Target, an FxDxF family PEP-CTERM protein from the Telluria group: MSAIFSAHADVVHPTVEIALVKSVGTTDQWSAGFGNTINKGSDAWFTDTYIFTPEMAGNFKVNGGVFNIYSSMAQSIVFDSVTVNGVKLKLKSTYDVDLGQGTYSAVLGNTWLSGPLKMVVHGFAGGEAPSFSASYVGTLNVRGIAAVPEPETYAMMVAGLGLVGLMARRRKQSV

Starting design, a 76-residue minibinder: DKVEIERIPPKKIGNMKVASVTYKYDDGTYQLDVYLGPADGPYQPVLKLYLKSYEMVKNLKKRAYEEIDKVVNPNQ

Predicted starting complex, target first:
Amino acid sequence: MSAIFSAHADVVHPTVEIALVKSVGTTDQWSAGFGNTINKGSDAWFTDTYIFTPEMAGNFKVNGGVFNIYSSMAQSIVFDSVTVNGVKLKLKSTYDVDLGQGTYSAVLGNTWLSGPLKMVVHGFAGGEAPSFSASYVGTLNVRGIAAVPEPETYAMMVAGLGLVGLMARRRKQSV
Amino acid sequence: DKVEIERIPPKKIGNMKVASVTYKYDDGTYQLDVYLGPADGPYQPVLKLYLKSYEMVKNLKKRAYEEIDKVVNPNQ
């Protein structure tokens, strides 16, 4: 028995590059929609990696996530780990007993990030069904310099952070 | 064979847009395709579901639009 981790333990898919699209009428809002369908019977465990372009300078605010909607286990994807730049997304699930349908999701609420954006999705598709086809949907939203909090609070924060941020560009290296 | 029986044109949700197409197969089953992309860019199919009834199509379509809205508008 014991051939548990044979050729089908985890399928690592090729890295996919996703172009972020700037929203018309804005200076700093970008978004992307993406997804994948997993339909190989014994290849239930998978890893998808997404790199989002263009690379943006400085700090920016990111939100988004992935979700699966199912009405049978053969359509389901359970996410056990989803990260953006190493930040773990919050895993959620729902099931409606009256409709016989549910969701699995991983969500990133407004989070400050920097550097190249990379999402890694690791999950289990199709339940224990011997034949399955399961899809998930992903979105990522990126906003440049932080959204203004309250006007008064924003004025105080921007004045302080802006000056410190420009001055701190002299590289402390230790942090 | 399948025949397109319903098409919902792109609808803006935040900075994104969502569309869907429903097909009916000769055997009485259905296929729901959902499309997603930036409101000001191209969109592509992101979800494909094969369903036994049109009632399931209606329910899962509604759920897909709701889930997209939640992910796009996290404070809503």

The site consists mostly of target strands, where hydrophobic F34, F67, I69 and V137 lie among small and polar residues, with loops contributing V21 to V24 and L99. The binder meets it with strands, loops and a helix. All structures and binding outcomes here are computed, not measured. Each mutant is compared with the parent, the best design so far.

## Mutant 1

Problem: What do M16A, D40E and V71I do together? Binder M16 rests on target A32, D40 hydrogen-bonds to target V24's backbone, and V71 touches target N63, G64, G65 and T139.

Solution: Predicted binding is far weaker, so the parent stays. A16 has no steady contact, E40 touches target S23 and V24 without the hydrogen bond, and I71 adds target F67. The lost contacts may matter, but no replacement is isolated.

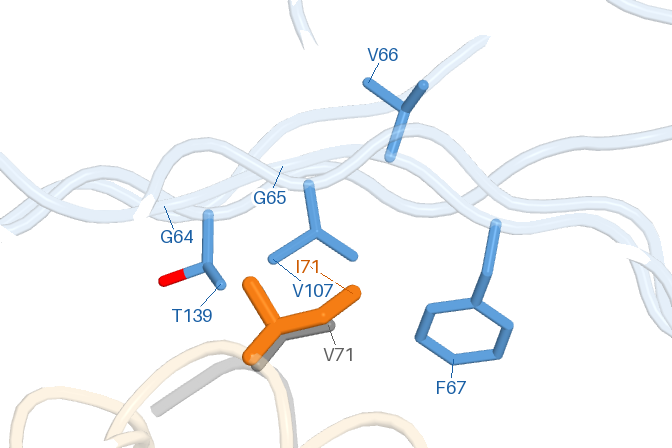
V71I near target G65, F67 and T139, with the old side chain gray, the new one orange and target residues blue. These views use one predicted model apiece and draw its polar contacts as dashes; the description keeps to bonds found in a majority of the models.

## Mutant 2

Problem: What if binder M16, on its strand against target A32, takes the single replacement M16F?

Solution: Predicted binding is stronger, and M16F enters the parent. F16 covers target S31, A32, T139 and N141, probably because a broad ring can lie across these short side chains. Elsewhere, binder L47 gains target Y136, while binder V71 loses its backbone hydrogen bond to target N63.

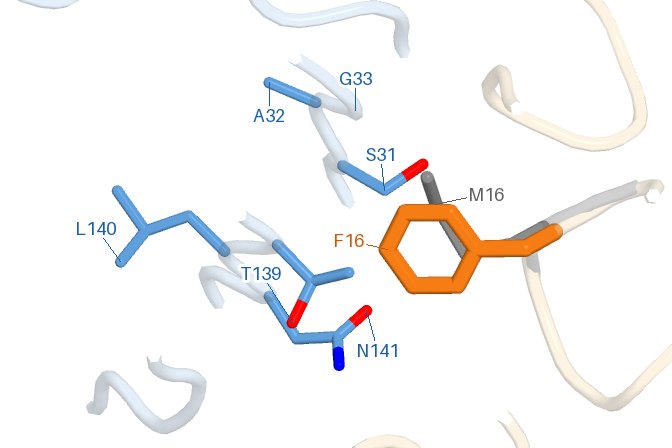
M16F beside target S31, A32, T139 and N141.

## Mutant 3

Problem: How do F16I, R63L and V71A fare? Binder F16 covers the patch just described. In the helix, R63 touches target I69 and T103 and hydrogen-bonds to target T94, while V71 touches target G64, F67 and T139.

Solution: Predicted binding is about the same, and none is kept. I16 touches only target T139, L63 loses the hydrogen bond, and A71 trades its packing for a backbone bond to target N63. New hydrogen bonds from binder N15 to target S23, Q29 and S31 may offset the losses.

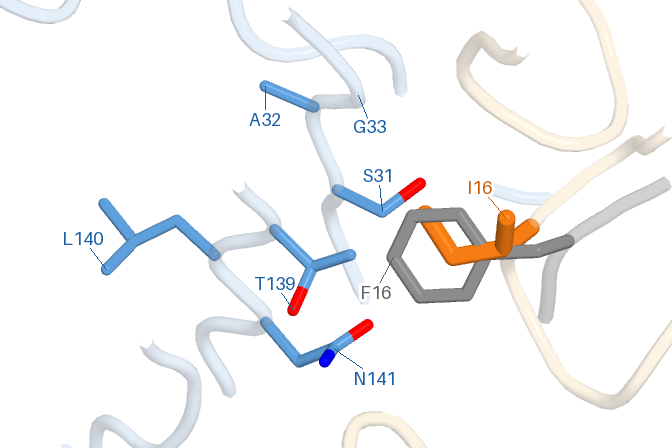
F16I near target S31, A32, T139 and N141.

## Mutant 4

Problem: What follows from P45A, N59R and L60M? Binder P45, in a strand, has no steady contact. In the helix, N59 touches target L99, and L60 touches target I69 and Q101.

Solution: This mutant has stronger predicted binding and becomes the parent. A45 meets target F34 and V137, which binder V46 gives up. R59 keeps target L99, M60 extends to target Y70 and S71, and binder Q44 gains a hydrogen bond to target A19's backbone. Removing proline may let the strand settle, and flexible methionine may reach farther, but the credit cannot be divided.

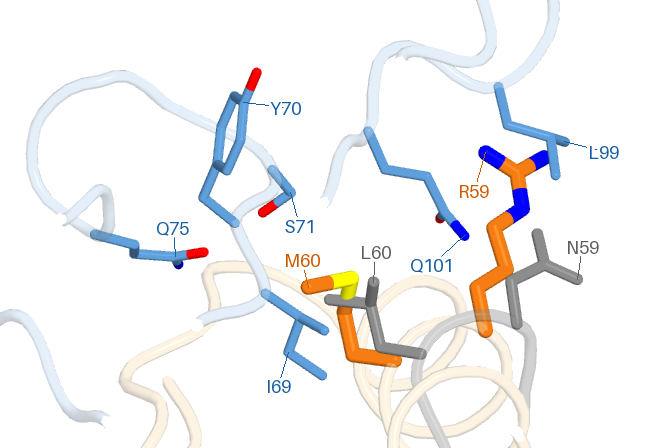
L60M and N59R near target I69, Y70, S71, L99 and Q101.

## Mutant 5

Problem: Binder A39 sits in a loop with no steady target contact. Does A39L make a difference?

Solution: Predicted binding hardly moves, and the parent stays. L39 finds no steady contact either, so its extra hydrophobic surface apparently has nothing to cover.

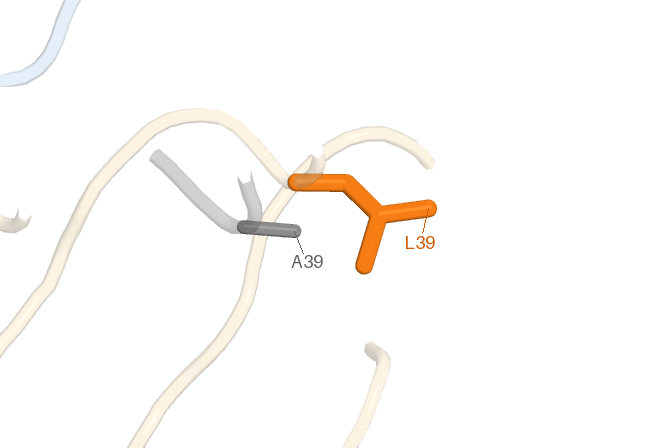
A39L, with no target residue close enough to draw.

## Mutant 6

Problem: What about Q76N at the binder's last residue, which also lacks steady contact?

Solution: The parent is retained, with predicted binding essentially unchanged. N76 also stays free of the target, so shortening this amide presumably affects little.

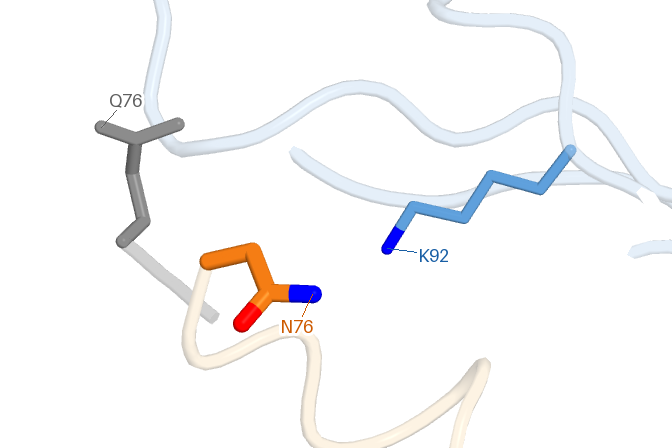
Q76N near target K92, with the old binder laid onto the new pose.

## Mutant 7

Problem: Binder V71 packs against target G65, F67 and T139, with a backbone hydrogen bond to T139. How does the polar replacement V71Q compare?

Solution: Predicted binding is comparable, and valine stays. Q71 hydrogen-bonds to target N63, G65, V66 and T139 but leaves target F67, and binder P74 loses target N63. Polar bonds seem to substitute for packing without a net gain.

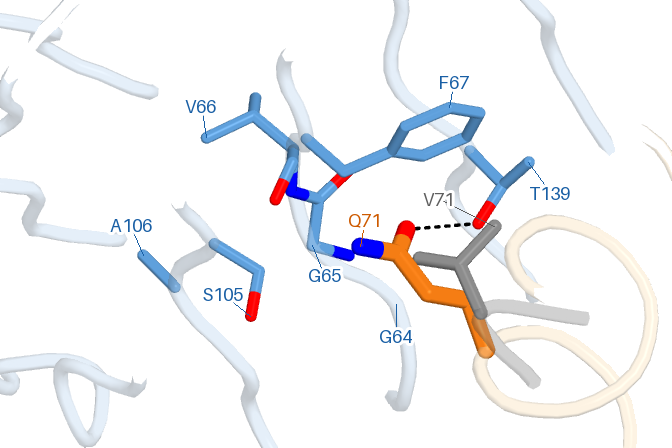
V71Q beside target G65, V66, F67 and T139.

## Mutant 8

Problem: What happens with D40Y, K48H and V72Y? Binder D40 hydrogen-bonds to target V24's backbone, K48's backbone bonds to target S135, and V72 touches target T139.

Solution: Weaker predicted binding leaves the parent in place. Y40 touches target S23 and V24 but loses the hydrogen bond, H48 keeps its bond and adds target T37, and Y72 meets target N63 and N141. Binder positions 71 and 72 both leave target T139, perhaps because tyrosine shifts the helix end, though any of the replacements could contribute.

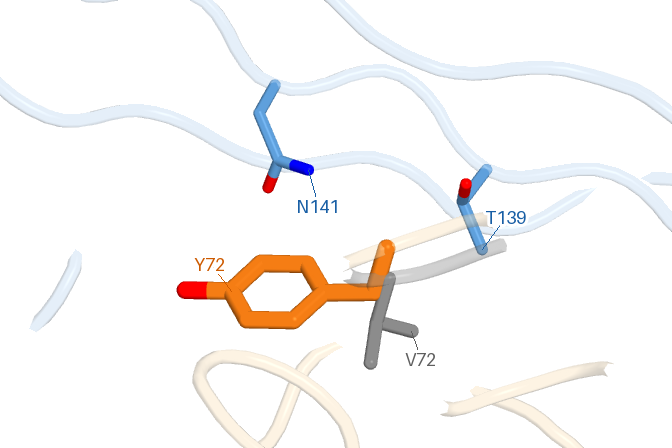
V72Y near target T139 and N141.

## Mutant 9

Problem: Binder D40 both packs on target V24 and bonds to its backbone. What does D40S do alone?

Solution: There is no real change in predicted binding, and D40 stays. S40 keeps the hydrogen bond without the packing, suggesting that a small polar residue suffices and the negative charge is dispensable.

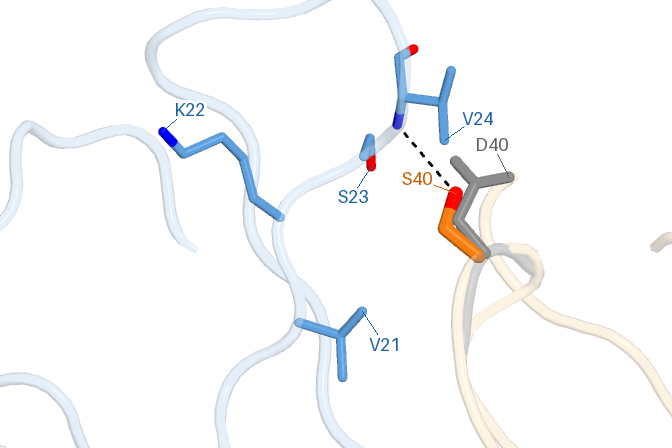
D40S beside the target loop from V21 to V24.

## Mutant 10

Problem: Binder V46, in a strand, only grazes target T37, S135, Y136 and V137. How does V46I fare?

Solution: Predicted binding stays level, and the parent stands. I46 makes a backbone hydrogen bond to target S135, but its added carbon finds no steady packing, which may explain the tie.

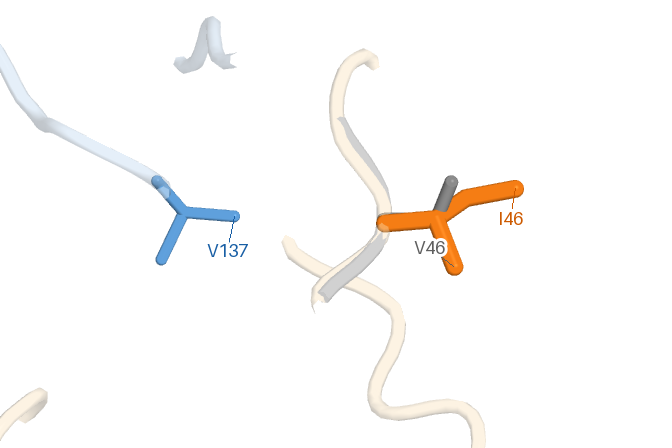
V46I near target V137.

## Mutant 11

Problem: Binder M56, in the helix, lies against target S71. What is the effect of M56L?

Solution: The two are about equal in predicted binding, so methionine stays. L56 only brushes target S71, suggesting that this contact contributes little.

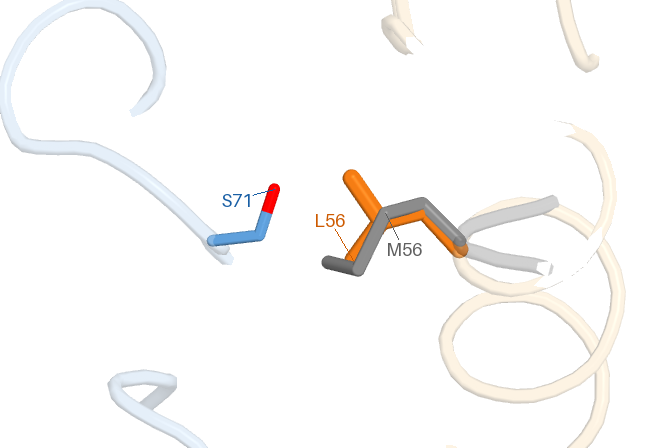
M56L near target S71.

## Mutant 12

Problem: Binder I68 packs from the helix onto target F67. What does a ring do here, in I68F?

Solution: Predicted binding is weaker, and I68 stays. F68 touches target F67 and V137, but binder L36 loses target V137, binder L47 loses target F67, and binder V71 loses its bond to target T139. The ring probably crowds neighbours that already cover this patch.

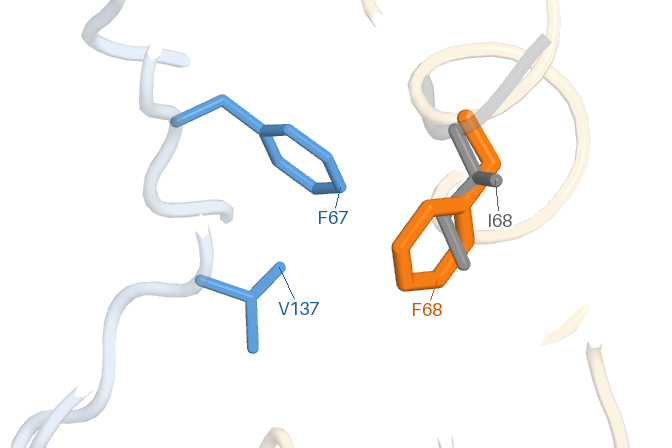
I68F beside target F67 and V137.

## Mutant 13

Problem: How do D40R, G41I and V71Q combine? Binder D40 bonds to target V24, G41 grazes target V21, and V71 touches target G65, F67 and T139.

Solution: The mutant is dropped, with far weaker predicted binding. Its placement is too uncertain to assign contacts. V71Q alone is tolerated, so suspicion falls on the loop, where arginine adds bulk and reverses the charge, and isoleucine removes glycine's flexibility.

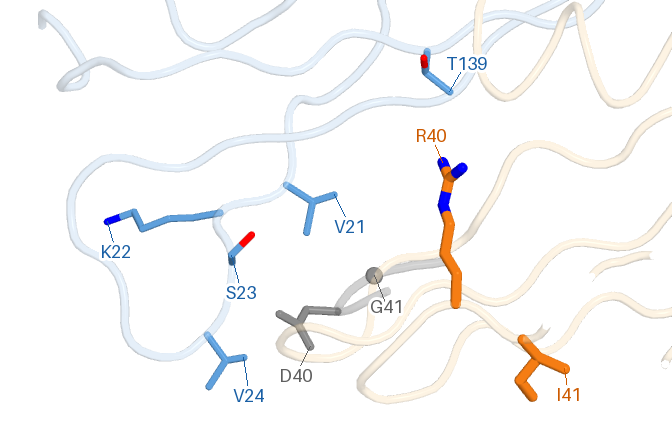
D40R and G41I near target V21 to V24, with the mutant laid onto the parent's pose.

## Mutant 14

Problem: What comes of N15K, L49R and I68E? Binder N15 lightly touches target S23, S31 and N141, L49 rests on target I69, and I68 on target F67.

Solution: Predicted binding is much weaker, and the parent remains. No reliable bound arrangement emerges. Putting charges against hydrophobic target I69 and F67 is a plausible cause, since burying a charge strips away its water, but N15K may contribute too.

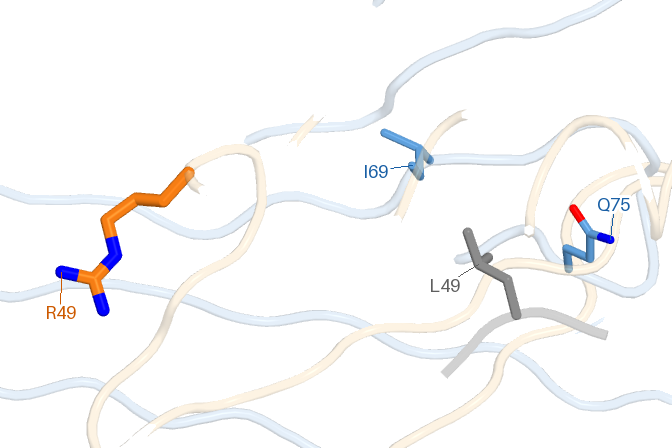
L49R near target I69 and Q75, with the mutant laid onto the parent's pose.

## Mutant 15

Problem: What do D40S, K48Y and E67I give? Binder D40 and K48 bond to target V24 and S135, respectively. Binder E67 touches target F67 and hydrogen-bonds to target T103.

Solution: Predicted binding comes out weaker, and none is kept. S40 and Y48 preserve their bonds. I67 adds target I69 but cannot bond to target T103, and binder L47 loses target F67, Y136 and V137. Since D40S alone is neutral, K48Y or E67I probably disturbs the central packing.

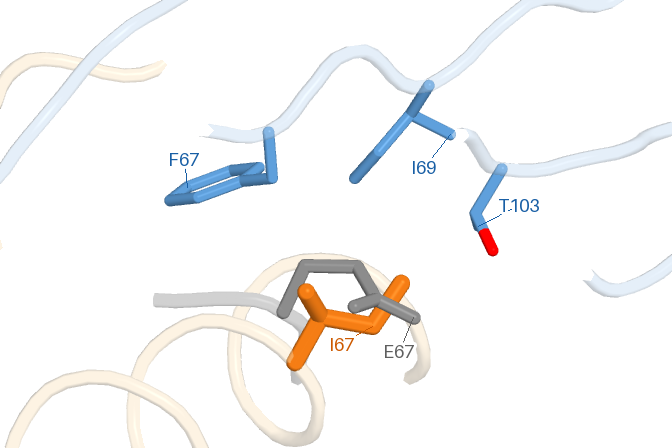
E67I beside target F67, I69 and T103.

## What the target wants

The best design is mutant 4, carrying M16F, P45A, N59R and L60M, with far stronger predicted binding than the start: DKVEIERIPPKKIGNFKVASVTYKYDDGTYQLDVYLGPADGPYQAVLKLYLKSYEMVKRMKKRAYEEIDKVVNPNQ

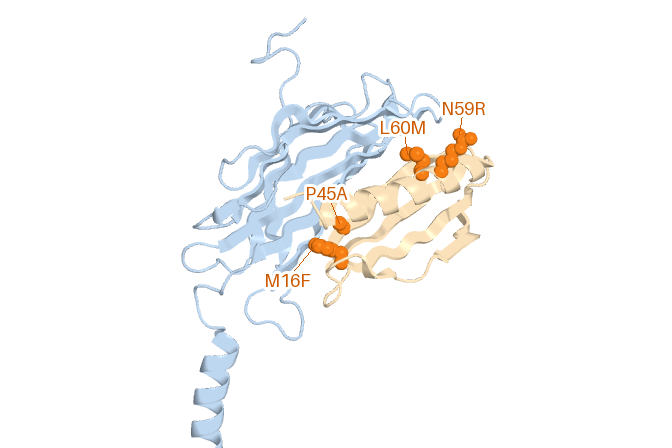
The final complex, with the target pale blue, the binder pale orange and side chains that differ from the start as orange spheres.

The predictions favor hydrophobic cover for target F67, I69 and V137, supplied by binder L36, L47, L49 and I68. They favor phenylalanine over methionine at binder position 16, across target S31, A32, T139 and N141, although isoleucine ties in one combination. Binder A45, R59 and M60 are favored as a set, meeting target F34, L99 and the stretch from I69 to S71.

Around this core, the preferred design keeps a small hydrogen-bonding residue at binder position 40, backbone bonds from binder K48 and Y50 to target S135 and Q75, and polar binder R63 and E67 near target T94 and T103. Binder position 71 accepts valine or glutamine, and the replacements tried at 39, 46, 56 and 76 change little.

The predictions argue against phenylalanine at binder position 68. Less certainly, because these come in combinations, they discourage charges at 49 and 68, bulk at 40 and 41, and rings at 48 and 72.